Substitutions in a nanobody against a bacterial thioredoxin-like protein

The nanobody covered a largely nonpolar helical face and neighbouring loops on its target, a bacterial thioredoxin-like fold domain-containing protein. All structures and binding outcomes here were computed, and none was measured.

Target sequence: MKKIYIFGKPTCSVCKDAYNKIRYFKEKKDFNAEVIYFDMESVDGLTEGAYCEVFDIPTIIIFDEQKKELARWVKKPPISEEFLPYL

Starting nanobody: QVQLQESGGGLVQAGGSLRLSCTTSGFISGLNAMSWFRQAPGEEREFVGAIFLEDNEIYYADSVKGRFTISRDNAKNTFYLQMNSLKTEDTAVYYCAAFLFDDDSNRFHIYWGQGTQVTVSS

A model of the two together, with the target as the first chain:
Amino acid sequence: MKKIYIFGKPTCSVCKDAYNKIRYFKEKKDFNAEVIYFDMESVDGLTEGAYCEVFDIPTIIIFDEQKKELARWVKKPPISEEFLPYL
Amino acid sequence: QVQLQESGGGLVQAGGSLRLSCTTSGFISGLNAMSWFRQAPGEEREFVGAIFLEDNEIYYADSVKGRFTISRDNAKNTFYLQMNSLKTEDTAVYYCAAFLFDDDSNRFHIYWGQGTQVTVSS
Repeated sequence: MKKIYIFGKPTCSVCKDAYNKIRYFKEKKDFNAEVIYFDMESVDGLTEGAYCEVFDIPTIIIFDEQKKELARWVKKPPISEEFLPYL
Repeated sequence: QVQLQESGGGLVQAGGSLRLSCTTSGFISGLNAMSWFRQAPGEEREFVGAIFLEDNEIYYADSVKGRFTISRDNAKNTFYLQMNSLKTEDTAVYYCAAFLFDDDSNRFHIYWGQGTQVTVSS
């Protein structure tokens, strides 16, 4: 199963909007990927952000089934035409 | 620029103890968390533990819980990792990291030290 990581924080409305948009398309397109939101102010988000070298929010990353990075968007979340081809 | 300097690494026998120090360059505005990571040759960098400075909450990786302790000395701008009951699996370069958040740019700054070698012999 592919993974979509969204990195943000609680007060970042653009981050929340990106997460909600991607979850909406997951429901409608039924793509086989796990969508995970990482709060950079939590230990899990801090840790995963360090592993993925995330410095800016929002950052959205798509991984393949072997956790190899396929695509990354920084500050400006992707539109559906940009992220769907990886799924 | 934030500069971090680790010290206290070395060679120790299994079951032994070491105390690592991480000294920061003066006062750091916006410091969100300090953490320790480690990296063995040919492996990915691994989380060891962190302290969040707003509430002093401390978190540890499962592999070190009960053996390692994070503490700080604000007067010396120093963060510590006390490592007890060391195992050969703990052999790695240990890095401290400072996590800062800049609200104006929505940017996290991660500053890494240069690392200090810990070698645990059987």

Numbering ran sequentially along each chain, not by an antibody scheme, and residues belong to the binder unless marked as the target's. Framework Phe37 and Phe47, CDR2 Phe52 and Tyr59, and CDR3 Phe99 covered the target's helical face from Val43 to Tyr51. Further along, CDR3 met the target's loops at Lys9, Met40 and Phe55 to Ile57.

The first mutant carried p.Phe101Glu, replacing a CDR3 ring that rested against target Lys9 and Ile57. Predicted affinity rose, and this became the parent sequence. Glu101 formed a salt bridge with target Lys9, to which Asn106 also gained a hydrogen bond. These polar pairings probably outweighed the cost of lying against the like-charged target Glu41.

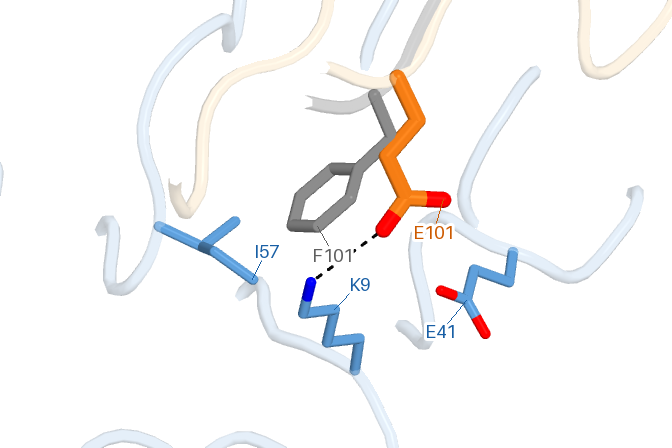
The p.Phe101Glu site, with the old side chain gray, the new one orange, and target Lys9, Glu41 and Ile57 blue. Each close-up shows one of several predicted models, with close polar atoms joined by dashes; the text goes by what most predictions agree on, which may be fewer bonds.

In CDR3, p.Arg107Lys/p.Phe108His changed two neighbours. Arg107 had touched target Phe55 and formed a salt bridge with target Asp56, while Phe108 lay against target Met40, Glu41 and Ile57 and bonded backbone to backbone with target Phe55. The complex was predicted to form far less readily. No reliable pose emerged, and neither substitution could be blamed alone.

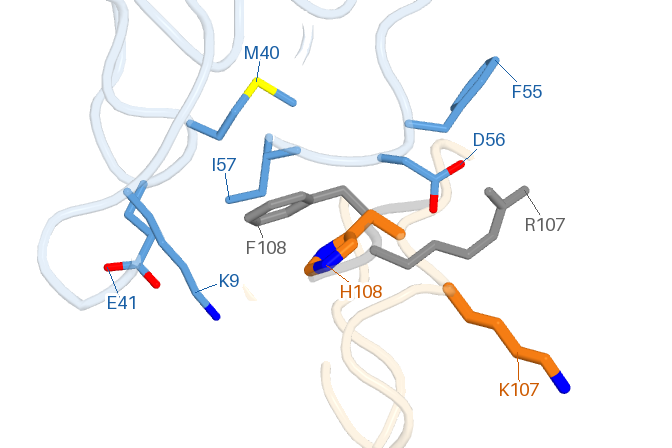
The p.Arg107Lys/p.Phe108His mutant laid onto the parent pose, near target Met40, Phe55, Asp56 and Ile57.

With p.Phe52Arg/p.Phe108Tyr, Phe108 changed alongside the CDR2 ring that covered target Ser42, Val43 and Leu46. The modelled binder was a far looser partner and could not be placed with confidence. A charge on that mostly nonpolar patch may have been costly, as may the added hydroxyl.

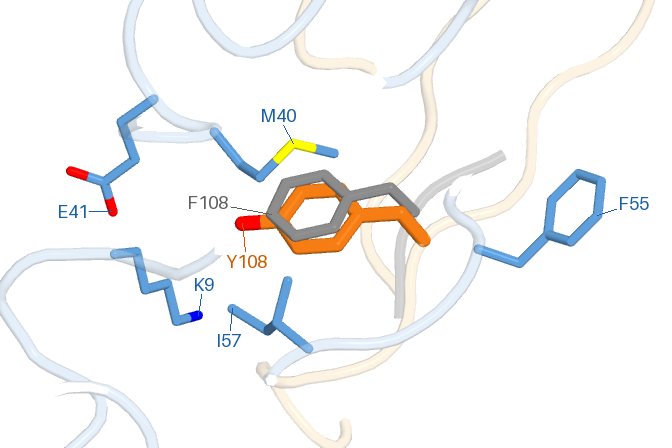
The p.Phe108Tyr substitution beside target Met40, Glu41, Phe55 and Ile57.

The substitution p.Glu101Met replaced the carboxylate paired with target Lys9. Computed affinity fell. Methionine still touched that lysine but could not pair with its charge, and Asp103 now sat near the like-charged target Glu41. Like phenylalanine, it apparently offered less through packing than glutamate did through charge.

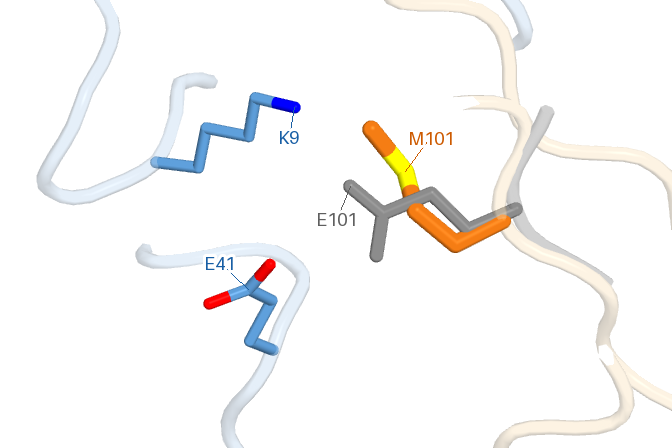
The p.Glu101Met substitution with target Lys9 and Glu41.

Next, p.Tyr59Arg/p.Arg107Phe altered the tyrosine on target Val43 and the arginine against target Phe55 and Asp56. The complex was expected to form much less readily, and its geometry was uncertain. Losing a salt bridge and putting charge beside a valine were both plausible causes.

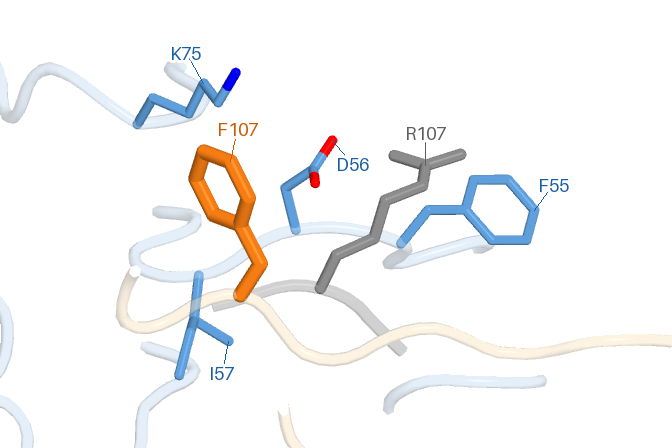
The p.Arg107Phe substitution with target Phe55, Asp56, Ile57 and Lys75.

In CDR3, p.Asp103Ala trimmed a residue that had no consistent target contact in the parent sequence. The target was predicted to find this an essentially unchanged partner. Alanine also stayed clear of the target, and Asp103 was retained.

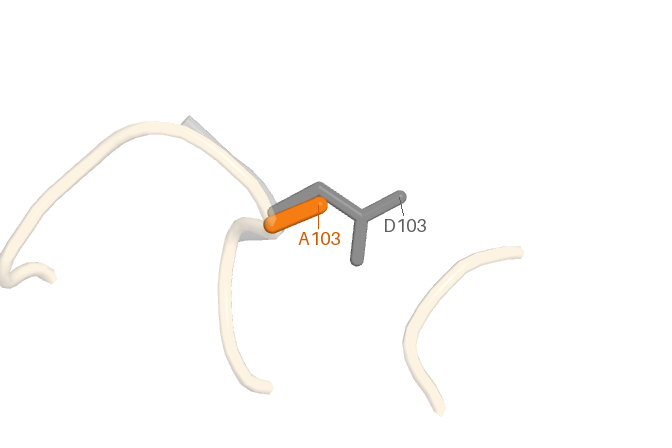
The p.Asp103Ala site, with no target residue close enough to draw.

The pair p.Asn32Ile/p.Leu53Ile changed a CDR1 residue that grazed target Met40 and Glu41 and a CDR2 residue without lasting contact. Predicted affinity rose, and both entered the parent sequence. Ile32 only brushed target Met40 and Ile53 stayed off the interface, so the contacts did not explain the gain or show which substitution mattered.

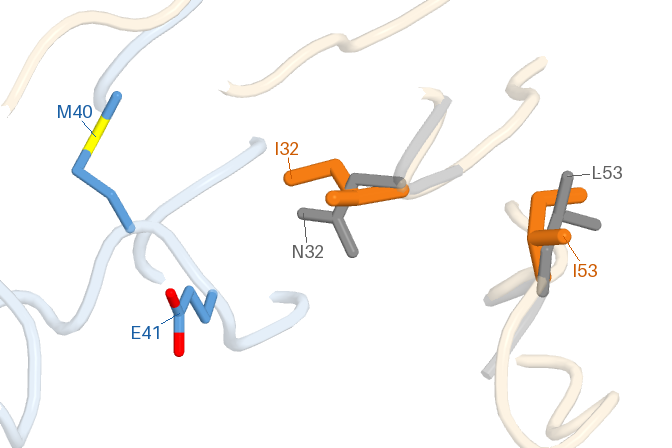
The p.Asn32Ile/p.Leu53Ile substitutions with target Met40 and Glu41.

On this new background, p.Asp103Ala was tried again, the aspartate still lacking a regular partner. The modelled complex formed about as readily. Alanine again made no persistent contact and was not carried forward.

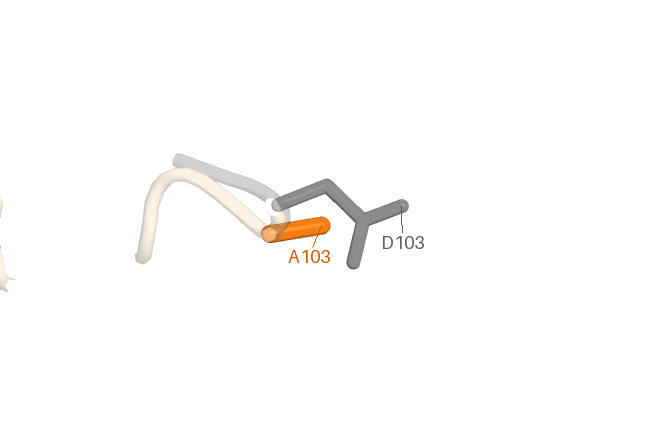
The p.Asp103Ala substitution, with no target residue within drawing distance.

In CDR2, p.Phe52Met replaced the ring on target Ser42, Val43 and Leu46. The binder was predicted to be a tighter partner, and Met52 joined the parent sequence. It touched the same residues, so a flexible nonpolar chain may simply have fitted the patch better than a rigid ring.

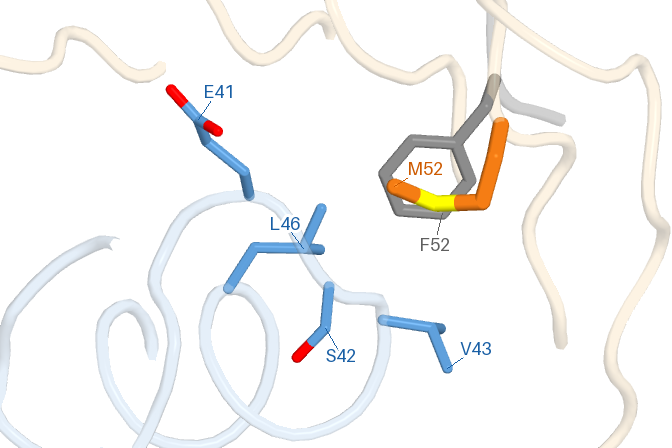
The p.Phe52Met substitution with target Glu41, Ser42, Val43 and Leu46.

The mutant p.Leu100Arg/p.Phe108Tyr changed a CDR3 leucine outside the interface and the ring on target Met40, Glu41 and Ile57. Computed affinity fell. Arg100 found no partner, while Tyr108 kept the backbone bond but, like Glu101, no longer touched target Glu41. Ile110 left target Phe55, although Ile32 and Phe37 gained contacts on the target helix. The hydroxyl may have shifted CDR3, but an effect of Arg100 could not be excluded.

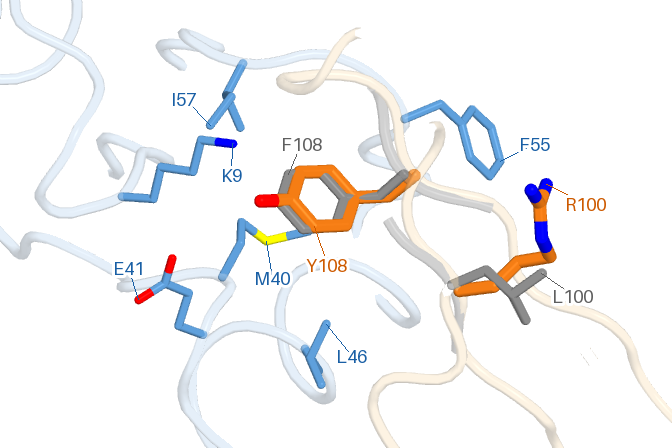
The p.Leu100Arg/p.Phe108Tyr substitutions with target Met40, Glu41, Leu46, Phe55 and Ile57.

With p.Tyr59Asn/p.Phe99Asn, amides replaced the tyrosine on target Val43 and the phenylalanine on target Leu46 and Ala50. The complex was predicted to form far less readily. Asn59 kept its contact and added a hydrogen bond to target Asp44, but Asn99 reached only target Leu46. Phe47 shifted its packing from target Val43 to target Tyr51, and Ile110 lost target Ala50 and Phe55. The new bond probably could not repay the lost nonpolar cover.

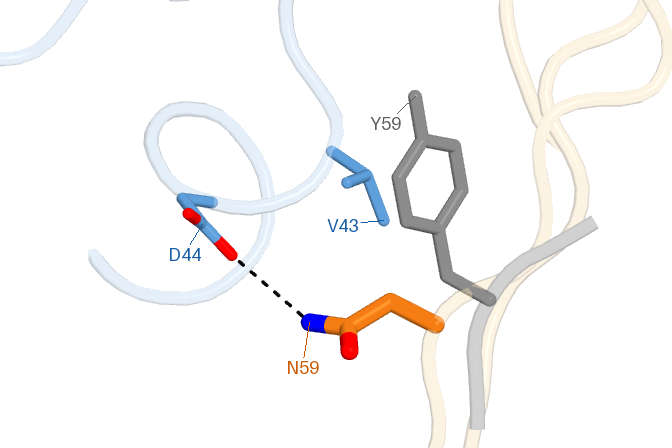
The p.Tyr59Asn substitution with target Val43 and Asp44.

The single substitution p.Phe99Asp again replaced the ring over target Leu46 and Ala50. The computed binder was a far looser partner, with no dependable pose. A short carboxylate is costly to strip of water and presumably suited this hydrophobic spot poorly.

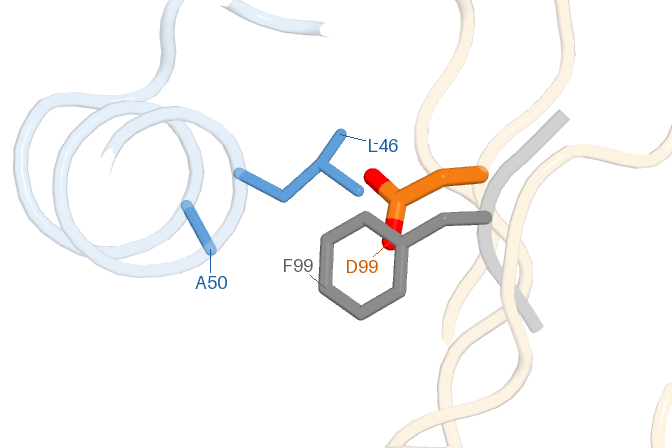
The p.Phe99Asp substitution with target Leu46 and Ala50.

In p.Ala33Gly/p.Phe108Met, a CDR1 alanine that skimmed target Leu46 changed along with the ring on the target's loops. Predicted affinity fell sharply. Met108 kept the backbone bond but packed only against target Met40, and Asn106 lost its hydrogen bond to target Lys9. Methionine may have lacked the ring's breadth, though glycine could also have loosened CDR1.

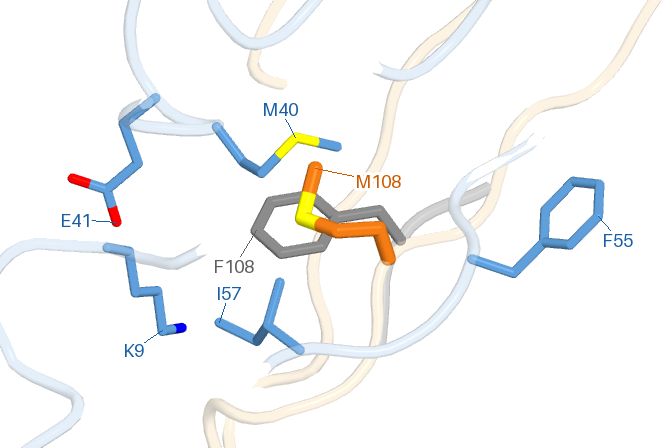
The p.Phe108Met substitution with target Lys9, Met40, Glu41, Phe55 and Ile57.

The substitution p.Ser105Leu enlarged a CDR3 residue with no stable target contact. The complex was expected to form about as readily, and Ser105 stayed. Leucine did not engage the target either. Elsewhere, Asp103 paired with target Lys9 but neared target Glu41, while Arg107 approached target Lys75 and lost packing against target Asp56, changes that perhaps cancelled out.

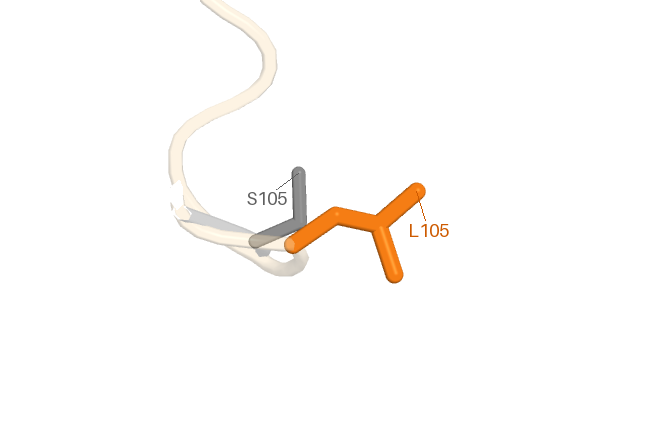
The p.Ser105Leu site, with no target residue near enough to show.

Then p.Arg107Asn replaced the arginine that lay against target Asp56 in a salt bridge. The target was predicted to find this a looser partner. Asn107 hydrogen-bonded to the same aspartate, but a short neutral amide apparently could not match a long, oppositely charged side chain.

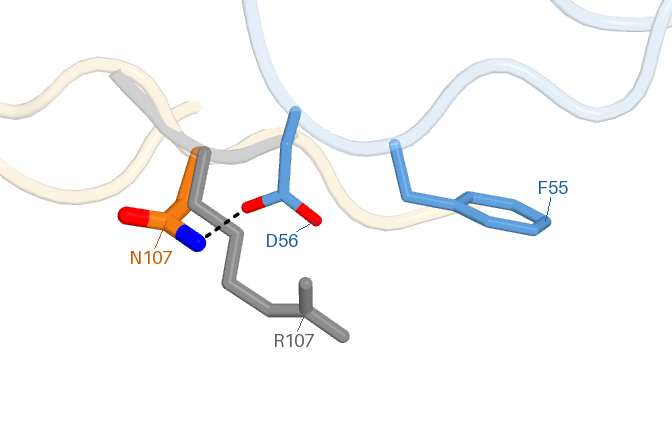
The p.Arg107Asn substitution with target Phe55 and Asp56.

In CDR1, p.Ile32Leu reshaped a side chain in marginal contact with target Met40 and Glu41. Modelled affinity held roughly steady, and Ile32 was kept. Leu32 settled against target Glu41 and Leu46, but closer contact here brought no evident benefit.

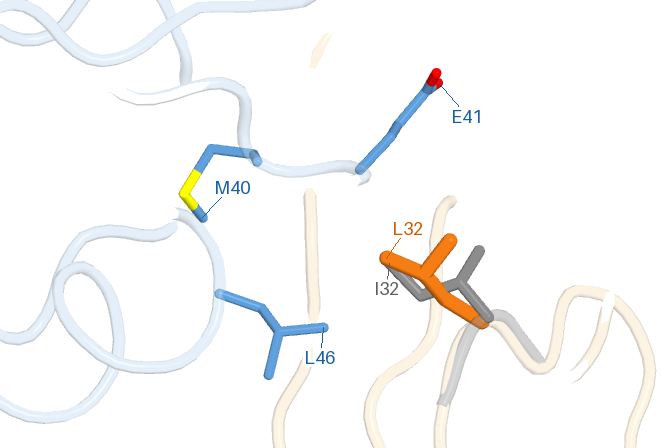
The p.Ile32Leu substitution with target Met40, Glu41 and Leu46.

The pair p.Met52Leu/p.Phe108Gln changed the methionine on target Ser42, Val43 and Leu46 and the ring on target Met40, Glu41 and Ile57. The complex was predicted to form much less readily. Leu52 reached only target Val43. Gln108 kept the backbone bond and hydrogen-bonded to the backbone of target Met40, but packed against that residue alone. Glu101, Asn106 and Ile110 also lost contacts, while Phe37 gained target Thr47. Thinner packing at either substituted site could have been responsible.

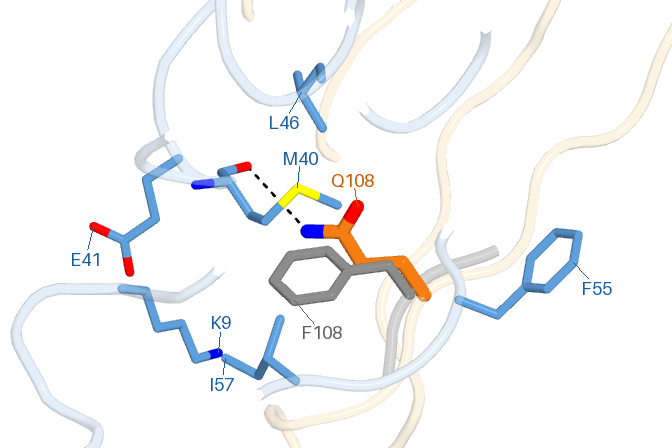
The p.Phe108Gln substitution with target Met40, Glu41, Phe55 and Ile57.

The substitution p.Phe108Pro changed only that ring-bearing residue, whose backbone bonded to target Phe55. The computed binder was a far looser partner and found no convincing pose. Proline lacks both an aromatic ring and a backbone amide hydrogen, so it probably disrupted packing and backbone pairing together.

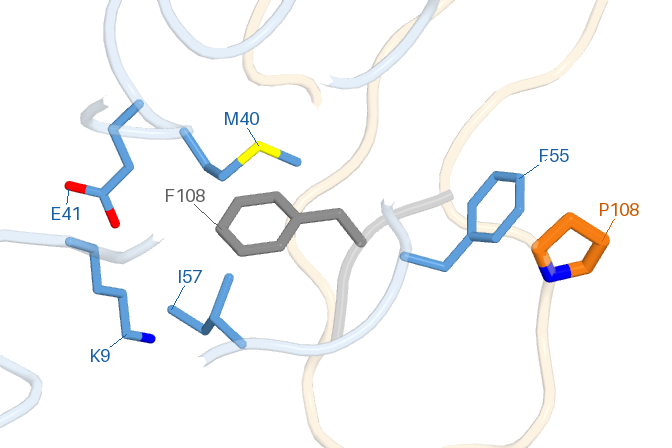
The p.Phe108Pro mutant laid onto the parent pose, near target Met40, Glu41, Phe55 and Ile57.

The best design carried p.Asn32Ile/p.Phe52Met/p.Leu53Ile/p.Phe101Glu. It was predicted to bind far better than the starting nanobody, with a confidently modelled interface.

Final sequence: QVQLQESGGGLVQAGGSLRLSCTTSGFISGLIAMSWFRQAPGEEREFVGAIMIEDNEIYYADSVKGRFTISRDNAKNTFYLQMNSLKTEDTAVYYCAAFLEDDDSNRFHIYWGQGTQVTVSS

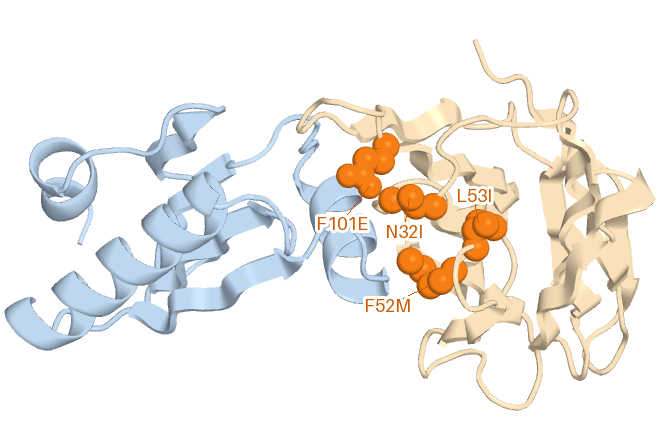
The final complex, with the target pale blue, the binder pale orange and side chains that differ from the start as orange spheres.

On the target's helical face, the predictions favored nonpolar cover: Met52 over target Val43 and Leu46, and Phe99 over target Leu46 and Ala50, flanked by Phe37, Phe47, Tyr59 and Ile110. On the loops they favored complementary charges, Glu101 for target Lys9 and Arg107 for target Asp56, with Phe108 spanning target Met40, Glu41 and Ile57. The backbones of Asn106 and Phe108 paired with target Ile57 and Phe55. Ile32 and Ile53 helped as a pair for unclear reasons, while the substitutions at 103 and 105 mattered little.

The predictions argued against removing either salt bridge, or placing aspartate at 99 or proline at 108. Every mutant that replaced Phe108 or Tyr59, or put arginine at 52, also fared worse, although all but the proline mutant carried a second substitution. New hydrogen bonds did not make up for lost packing or charge pairing.